# Molecular recognition of a YbhB/YbcL family protein by a minibinder

The target was a YbhB/YbcL family Raf kinase inhibitor-like protein from Bacillota.

Target sequence: MTRAETITVTSPAFEAGGPIPVQYTGKEEDISPPLHLSDVSDHGVSLVVIMDDASHPLFKNFNHWVMWNIPPGEQIPENITHGATVSTPDGAVQGMGYGQNRYKGPNPPAFMREAHHYIFHVYVLDCMLELAPHSRKKNVLEAMDGHIIQYGSVTGLWSNAYLK

Starting binder: MLSEAEFEAELEAELSRRFIALQLDLMRQAFGSGDVEIDFDDDDPFSRRQSDPAARATFDRAVARLDREYERELRRLRQ

Predicted starting complex, target first:
């Protein structure tokens, strides 16, 4: 048996468990952060990225971003363009995360006082997914069931207390 | 018996909980449909009506107003 069930996910923009820089939040440009991957299997056909707020006071694992059919590789660039169909990464599709086809970063209102944990989940699949652009995280999870060959994640934090 | 600092912290926590509940009411008003309950295990509670940009914009403005009201009440509490 191989040890290829996991991948290592990092971001050059923040340390694991550390603060997400403000440009990747709704307080500024709200662009997607870059992700770096290692140990991606040669058998990987596509990647899925799901970004959730694991600390939302009302909803378990509140989805901020879902993207699938990402070409397998060691990097996902920052600032993925808005919209369902993206040219970089080529062939990737952004679904309906936080009600929109795009990354939506941390932007809690002031009355959500505690730091939130934002988890970037990355899945390596043995297939491409055939899903409509209005698909949501739930649809992606169902479609990739039985096709996941590797998984990894990185967590960043955001609190409004980080604002100057 | 709570210390003064602990009592003040509890009042602020209660204010936060009240405003979180008010946001849930706004979500029900903007995206709910009669008897439909929001599933707290659902990862995207806006999905039922999120294709309507006007509803989303109205909700976003309402939450921004709620956030300003929270800040005003928090300042009063800390005086």
């Amino acid at each position: 048996m191989t040890r290829a069930e996991t991948i290592t996910v990092t971001s050059p923009a923040f340390e694991a468990g550390g603060p997400i820089p403000v440009q990747y939040t709704g307080k500024e440009e709200d662009i997607s952060p870059p992700l770096h991957l290692s140990d991606v299997s040669d058998h990987g056909v596509s990647l899925v990225v799901i970004m959730d707020d694991a600390s939302h006071p009302l909803f378990k694992n509140f989805n901020h971003w879902v993207m699938w059919n990402i070409p397998p590789g060691e990097q996902i660039p920052e600032n993925i363009t808005h919209g369902a169909t993206v040219s970089t990464p080529d062939g990737a599709v952004q679904g309906m995360g936080y009600g929109q086809n795009r990354y939506k970063g941390p932007n809690p209102p002031a009355f959500m006082r505690e730091a939130h944990h934002y988890i970037f989940h990355v899945y390596v699949l043995d297939c491409m997914l055939e899903l409509a652009p209005h698909s949501r995280k739930k649809n992606v999870l169902e479609a990739m069931d039985g096709h996941i060959i590797q998984y990894g994640s990185v967590t960043g934090l955001w609190s409004n207390a980080y604002l100057k | 018996m709570l210390s003064e600092a602990e009592f003040e912290a509890e009042l602020e926590a209660e204010l936060s909980r009240r405003f979180i509940a008010l946001q849930l009411d706004l979500m029900r008003q903007a995206f709910g449909s009669g008897d439909v309950e929001i599933d707290f295990d659902d990862d995207d509670p806006f999905s039922r009506r999120q294709s309507d940009p006007a509803a989303r914009a109205t909700f976003d403005r309402a939450v921004a107003r709620l956030d300003r009201e929270y800040e005003r009440e928090l300042r009063r509490l800390r005086q």

All structures and binding effects described here came from computation, not from measurement.

## 1. Binder positions 19 and 38

With F to R at position 19 and I to V at position 38, interaction with the target was predicted to be strongly disfavoured. The binder's F19, in helix 1, had rested against target F111, and its loop residue I38 against target F59. The candidate could not be placed reliably on the target. A charge beside an aromatic ring of the target was one possible cause, but the shorter side chain at 38 may also have mattered.

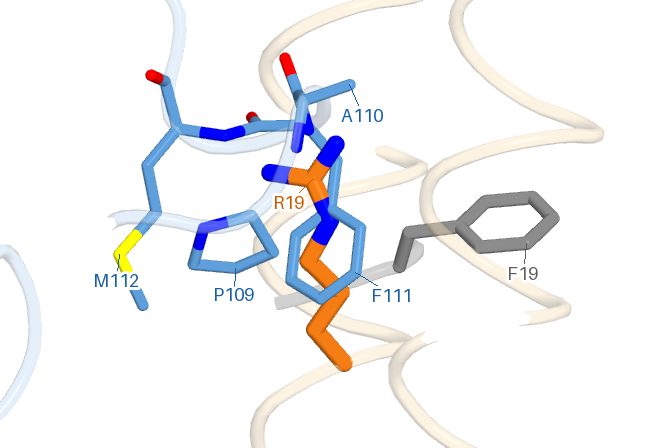
F to R at binder position 19, overlaid on the earlier pose near target P109, A110, F111 and M112, with the old side chain gray, the new one orange and the target's residues blue. Only one of the repeated predictions is pictured each time, with dashes for its possible hydrogen bonds; the text counts only contacts that most of the models share.

## 2. Binder positions 19 and 34

F to Y at position 19 with G to P at position 34, compared with the running best, was predicted to enhance affinity. The binder's Y19 kept the contact with target F111 and also reached P109 and M112. Nearby, binder E12 and L15 met target R113 and F111, while binder S16 lost both and I20 lost F111.

Tyrosine preserved the aromatic ring and seemed to cover more of this nonpolar loop. Position 34 made no lasting contact as either residue, but proline can stiffen a loop, so the credit could not be divided. This candidate became the running best.

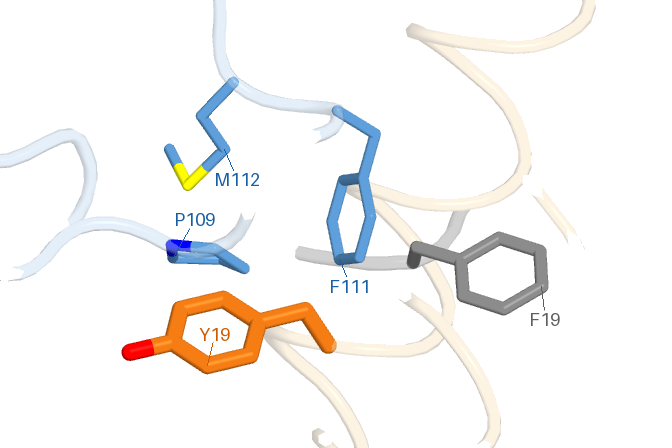
F to Y at binder position 19, with target P109, F111 and M112.

## 3. Binder position 56

In the mutant with R to S at position 56, predicted binding was roughly preserved. Neither the running best's arginine nor the serine held a steady contact from this site in helix 3, which probably explained the tolerance. Elsewhere, hydrogen bonds formed to target H56 and K60, while one to N63 and a salt bridge to R136 disappeared. The edit was not kept.

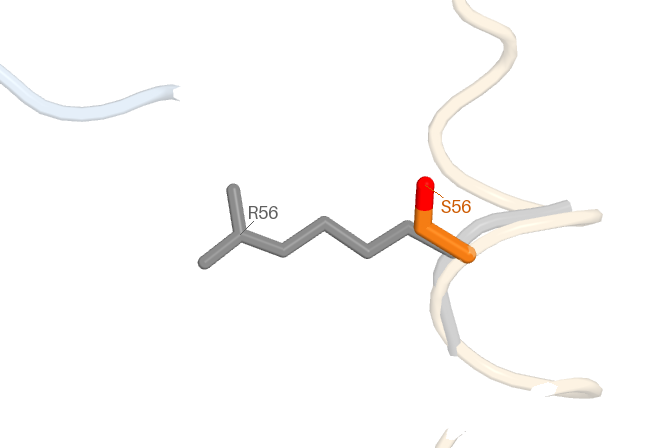
R to S at binder position 56, with the old binder overlaid on the new pose and no target residue near enough to draw.

## 4. Binder positions 47, 50 and 70

Together, S to D at position 47, Q to M at position 50 and Y to F at position 70 probably left the binder holding the target less tightly, according to the prediction. In binder helix 2, S47 had lain against target R136, whereas D47 only grazed M96, G99 and R136, forming no salt bridge despite its charge. Binder M50 gained a contact with target G99. In helix 3, binder F70 kept target F111 but lost A110. The looser fit at 47 or 70 may have outweighed the gain, and the edits were discarded.

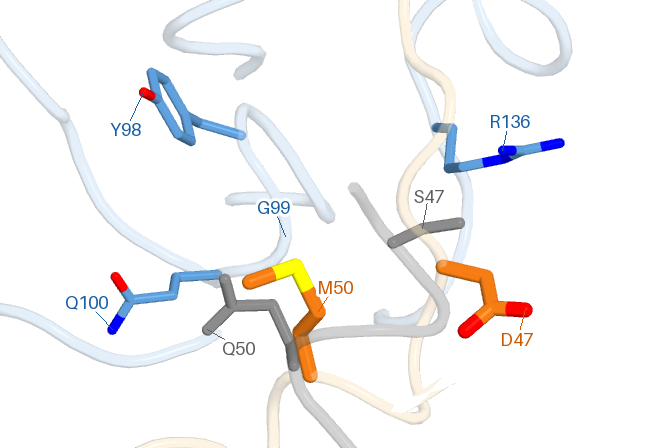
S to D at binder position 47 and Q to M at position 50, with target Y98, G99, Q100 and R136.

## 5. Binder positions 45 and 70

For P to D at position 45 with Y to I at position 70, computed binding went down sharply. The binder's P45 had sat against target F59 and F62, but D45 found no stable partner. Binder I70 touched target F111 without reaching A110. The binder's D43 also lost its hydrogen bond to target N63 and its contact with K137.

A carboxylate is a poor substitute for proline's nonpolar ring beside aromatic side chains, although the smaller residue at 70 could have shared the blame. The running best stood.

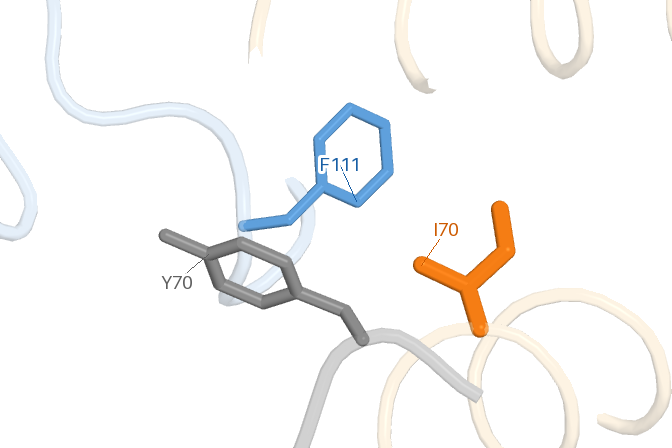
Y to I at binder position 70 beside target F111, with the old binder overlaid on the new pose.

## 6. Binder positions 15 and 40

When L to Q at position 15 and F to I at position 40 were applied, the modelled association weakened. Binder Q15 still touched target F111, but offered it a polar amide in place of leucine's hydrocarbon. In the binder's loop, F40 had covered target L58 and F59; I40 lost both and made a backbone hydrogen bond with K60. Either loss of nonpolar surface could have been responsible, and neither edit was retained.

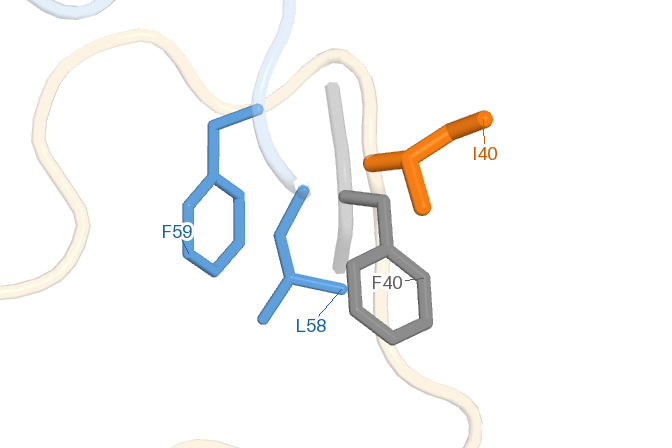
F to I at binder position 40, with target L58 and F59.

## 7. Binder positions 19, 27 and 66

Under Y to Q at position 19, M to P at position 27 and L to I at position 66, interaction was predicted to be heavily disfavoured. No dependable binding mode emerged, and the candidate was dropped. Binder Y19 and L66 had both contacted target F111, and binder M27 had met target F59. The edits removed an aromatic ring, put a helix-breaking proline into helix 1 and moved a side-chain branch closer to the backbone of helix 3. Any of these could have disturbed the fit.

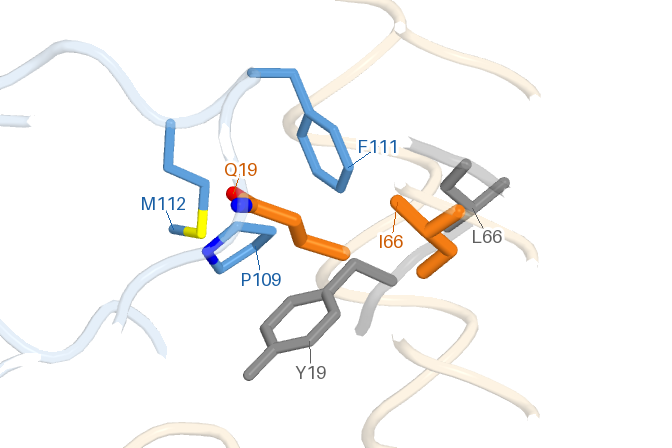
Y to Q at binder position 19 and L to I at position 66, overlaid on the earlier pose near target P109, F111 and M112.

## 8. Binder position 47

S to T at position 47 was predicted to reduce affinity relative to the running best. Threonine lay against target R136 just as serine had. Along binder helix 1, S16 and I20 regained target F111, while E12 lost R113, L15 lost F111 and Y19 lost P109. These exchanges did not clearly explain the decline, though threonine's branched side chain is often awkward in a helix. Serine stayed.

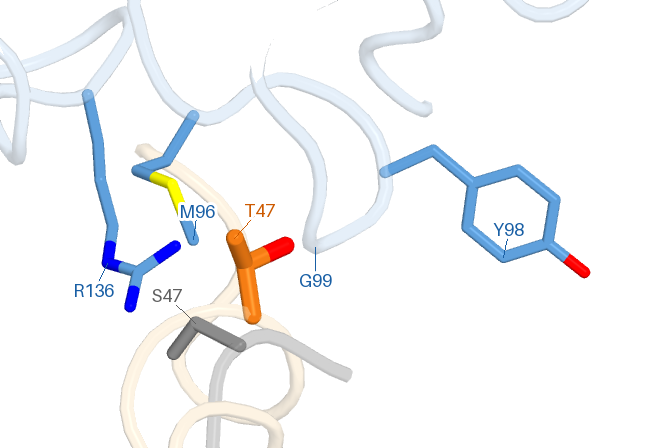
S to T at binder position 47, with target M96, Y98, G99 and R136.

## 9. Binder positions 15, 66 and 67

The next mutant combined L to W at position 15, L to F at position 66 and D to W at position 67; its predicted binding was greatly diminished. Both binder leucines had touched target F111, while binder D67 had contacted target P109 and hydrogen-bonded to the backbone of A110. The candidate had no trustworthy placement and was set aside. So much added bulk may have crowded this target loop, and tryptophan could not replace aspartate as a hydrogen-bond acceptor.

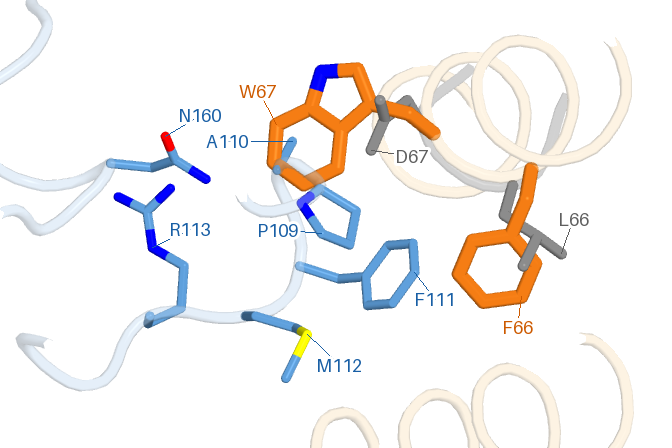
D to W at binder position 67 and L to F at position 66, overlaid on the earlier pose near target P109 to R113 and N160.

## 10. Binder positions 46, 67 and 70

F to I at position 46, D to W at position 67 and Y to I at position 70 probably left the binder far less tightly bound, as modelled. Its position on the target was again uncertain. The edits removed the binder's F46 ring from target F62 and Y98, its Y70 ring from A110 and F111, and the D67 carboxylate that had bonded to A110. Disturbing both aromatic patches at once may have been too much, but no edit could be singled out. None was kept.

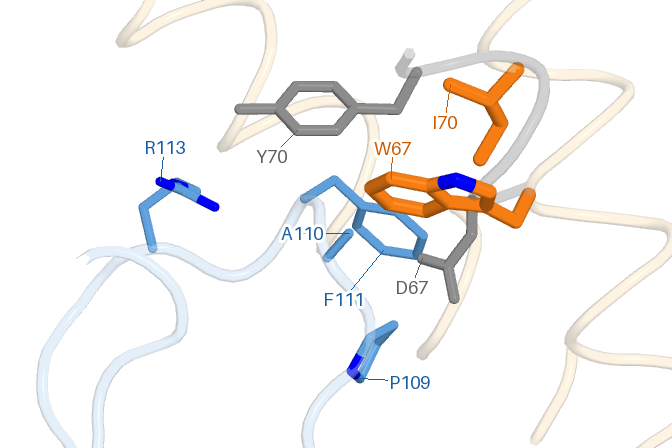
D to W at binder position 67 and Y to I at position 70, overlaid on the earlier pose near target P109, A110, F111 and R113.

## 11. Binder position 47

With S to Q at position 47, predicted binding went up markedly. Where serine had touched target R136, the binder's Q47 lay against target F62 and hydrogen-bonded to the backbone of N63 and Y98. The pose shifted, and binder S16 regained its hydrogen bond to target F111.

This edit stood alone, so the gain belonged to it. Glutamine is longer than serine, threonine or aspartate, and its neutral amide can both donate and accept hydrogen bonds. That combination apparently let it bridge separate stretches of target backbone. The candidate became the running best.

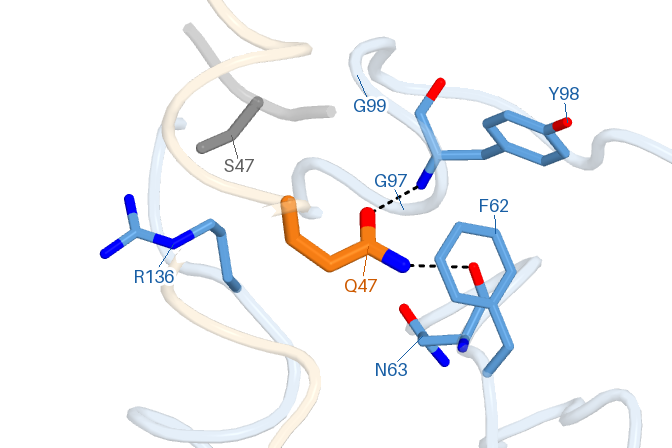
S to Q at binder position 47, with target F62, N63, G97, Y98, G99 and R136.

## 12. Binder positions 16, 20 and 50

When S to T at position 16, I to V at position 20 and Q to M at position 50 were applied, the computed interaction strengthened. Binder T16 gave up serine's contacts with target F111 and R113 and settled against P57. Binder V20 met target P57 and L58, where isoleucine had met F111, and binder L15 returned to F111. Binder M50 lay against target Y98, whereas glutamine had only brushed G99.

Small nonpolar groups seemed to suit the target's P57 surface, and methionine often sits well against aromatic rings. However, M50 had also appeared in the less favourable candidate 4, and no edit was isolated. All three entered the running best.

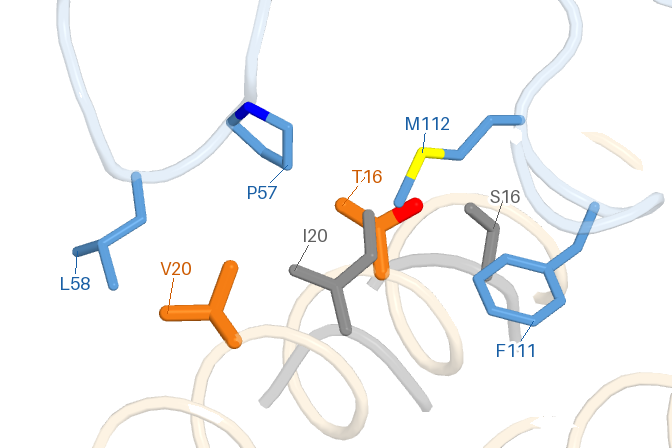
I to V at binder position 20 and S to T at position 16, near target P57, L58, F111 and M112, with the old binder overlaid on the new pose.

## 13. Binder positions 4, 40 and 71

Under E to Q at position 4, F to P at position 40 and E to F at position 71, the predicted interaction was essentially unaffected. Binder position 4 stayed clear of the target. Binder P40 lost target L58 but leaned on K60 and kept the backbone hydrogen bond to it. Binder F71 reached target A110, which glutamate had not, while binder T16 lost target P57. Gains and losses may have balanced, and the running best was unchanged.

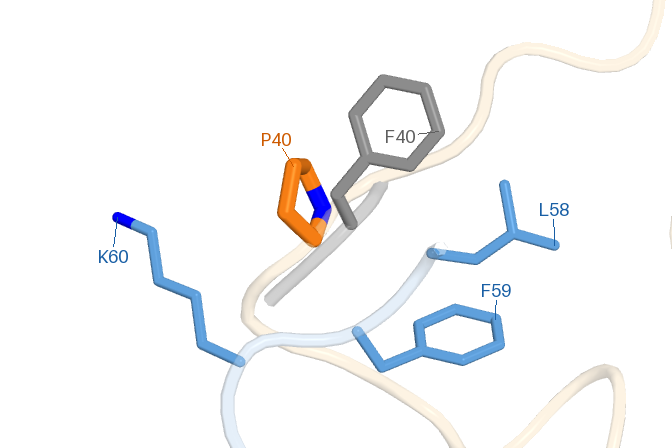
F to P at binder position 40, with target L58, F59 and K60.

## 14. Binder positions 4, 47 and 70

E to R at position 4, Q to S at position 47 and Y to F at position 70 were together predicted to lower affinity against the running best. Binder R4 made no lasting contact, and binder F70 kept target A110 and F111 while adding R113. Binder S47 hydrogen-bonded to target G99 and R136, but the bridge between N63 and Y98 was gone.

In light of candidate 11, losing glutamine was the likeliest cause, suggesting that the placement of hydrogen bonds mattered more than their mere presence. The edits were not adopted.

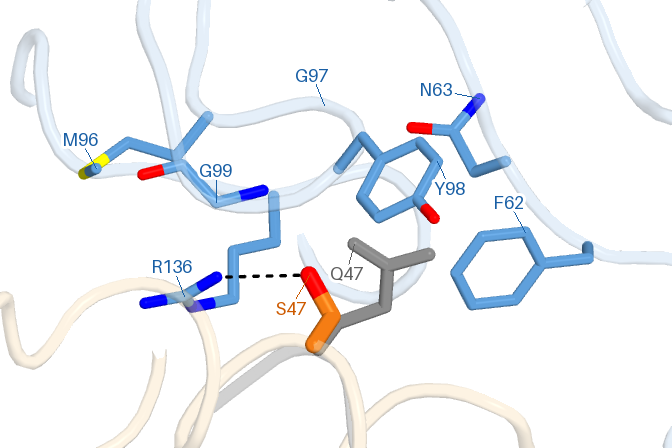
Q to S at binder position 47, with target F62, N63, M96 to G99 and R136.

## 15. Binder position 40

In the mutant with only F to P at position 40, modelled binding was about the same. Proline again traded target L58 for K60 and preserved the backbone hydrogen bond, while binder D41 ceased to lie against K60. The phenyl ring thus appeared dispensable in this background, which also cautioned against blaming position 40 alone for candidate 6. The edit was not carried forward.

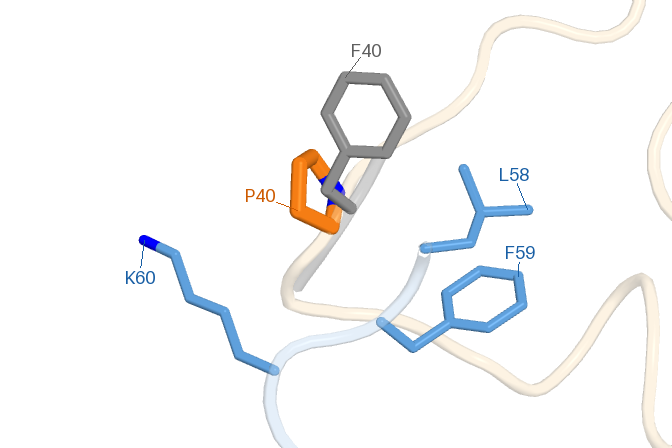
F to P at binder position 40, with target L58, F59 and K60.

## The resulting design

Candidate 12 was the best overall, with a confidently modelled interface and far better predicted binding than the start. It carried T16, Y19, V20, P34, Q47 and M50.

Final binder: MLSEAEFEAELEAELTRRYVALQLDLMRQAFGSPDVEIDFDDDDPFQRRMSDPAARATFDRAVARLDREYERELRRLRQ

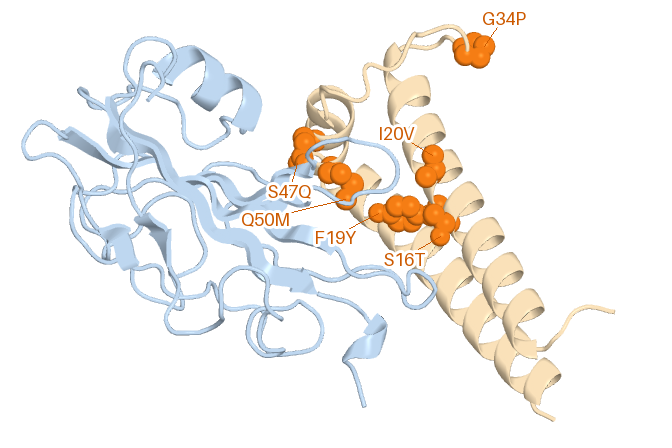
The whole final complex, with the target pale blue, the binder pale orange and the side chains that differ from the start as orange spheres.

## What the target asked of a binder

The clearest preference in the predictions was for glutamine at binder position 47, long enough to hydrogen-bond to the backbone of target N63 and Y98. Candidates that introduced serine, threonine or aspartate there fared worse.

The predictions also favoured nonpolar cover for two target regions. Around target P109 to M112, this came from an aromatic residue at binder position 19, supported by L15, L66 and Y70, with D67 bonding to the backbone of A110. Across target P57, L58, F59 and F62, it came from the binder's small T16 and V20 and its larger L24, M27 and F46. Binder M50 covered target Y98 nearby.

The favoured design also set its acidic stretch, D41 to D44, against target K60, K138, K137 and R136, although those residues were never edited. Binder position 40 accepted either phenylalanine or proline, with its backbone bonded to target K60.

The predictions disfavoured candidates with arginine or glutamine at binder position 19, aspartate at 45, proline at 27, isoleucine at 70 or added bulk around target F111. Each came with other edits, so these were combinations to avoid, with no residue individually shown to be at fault.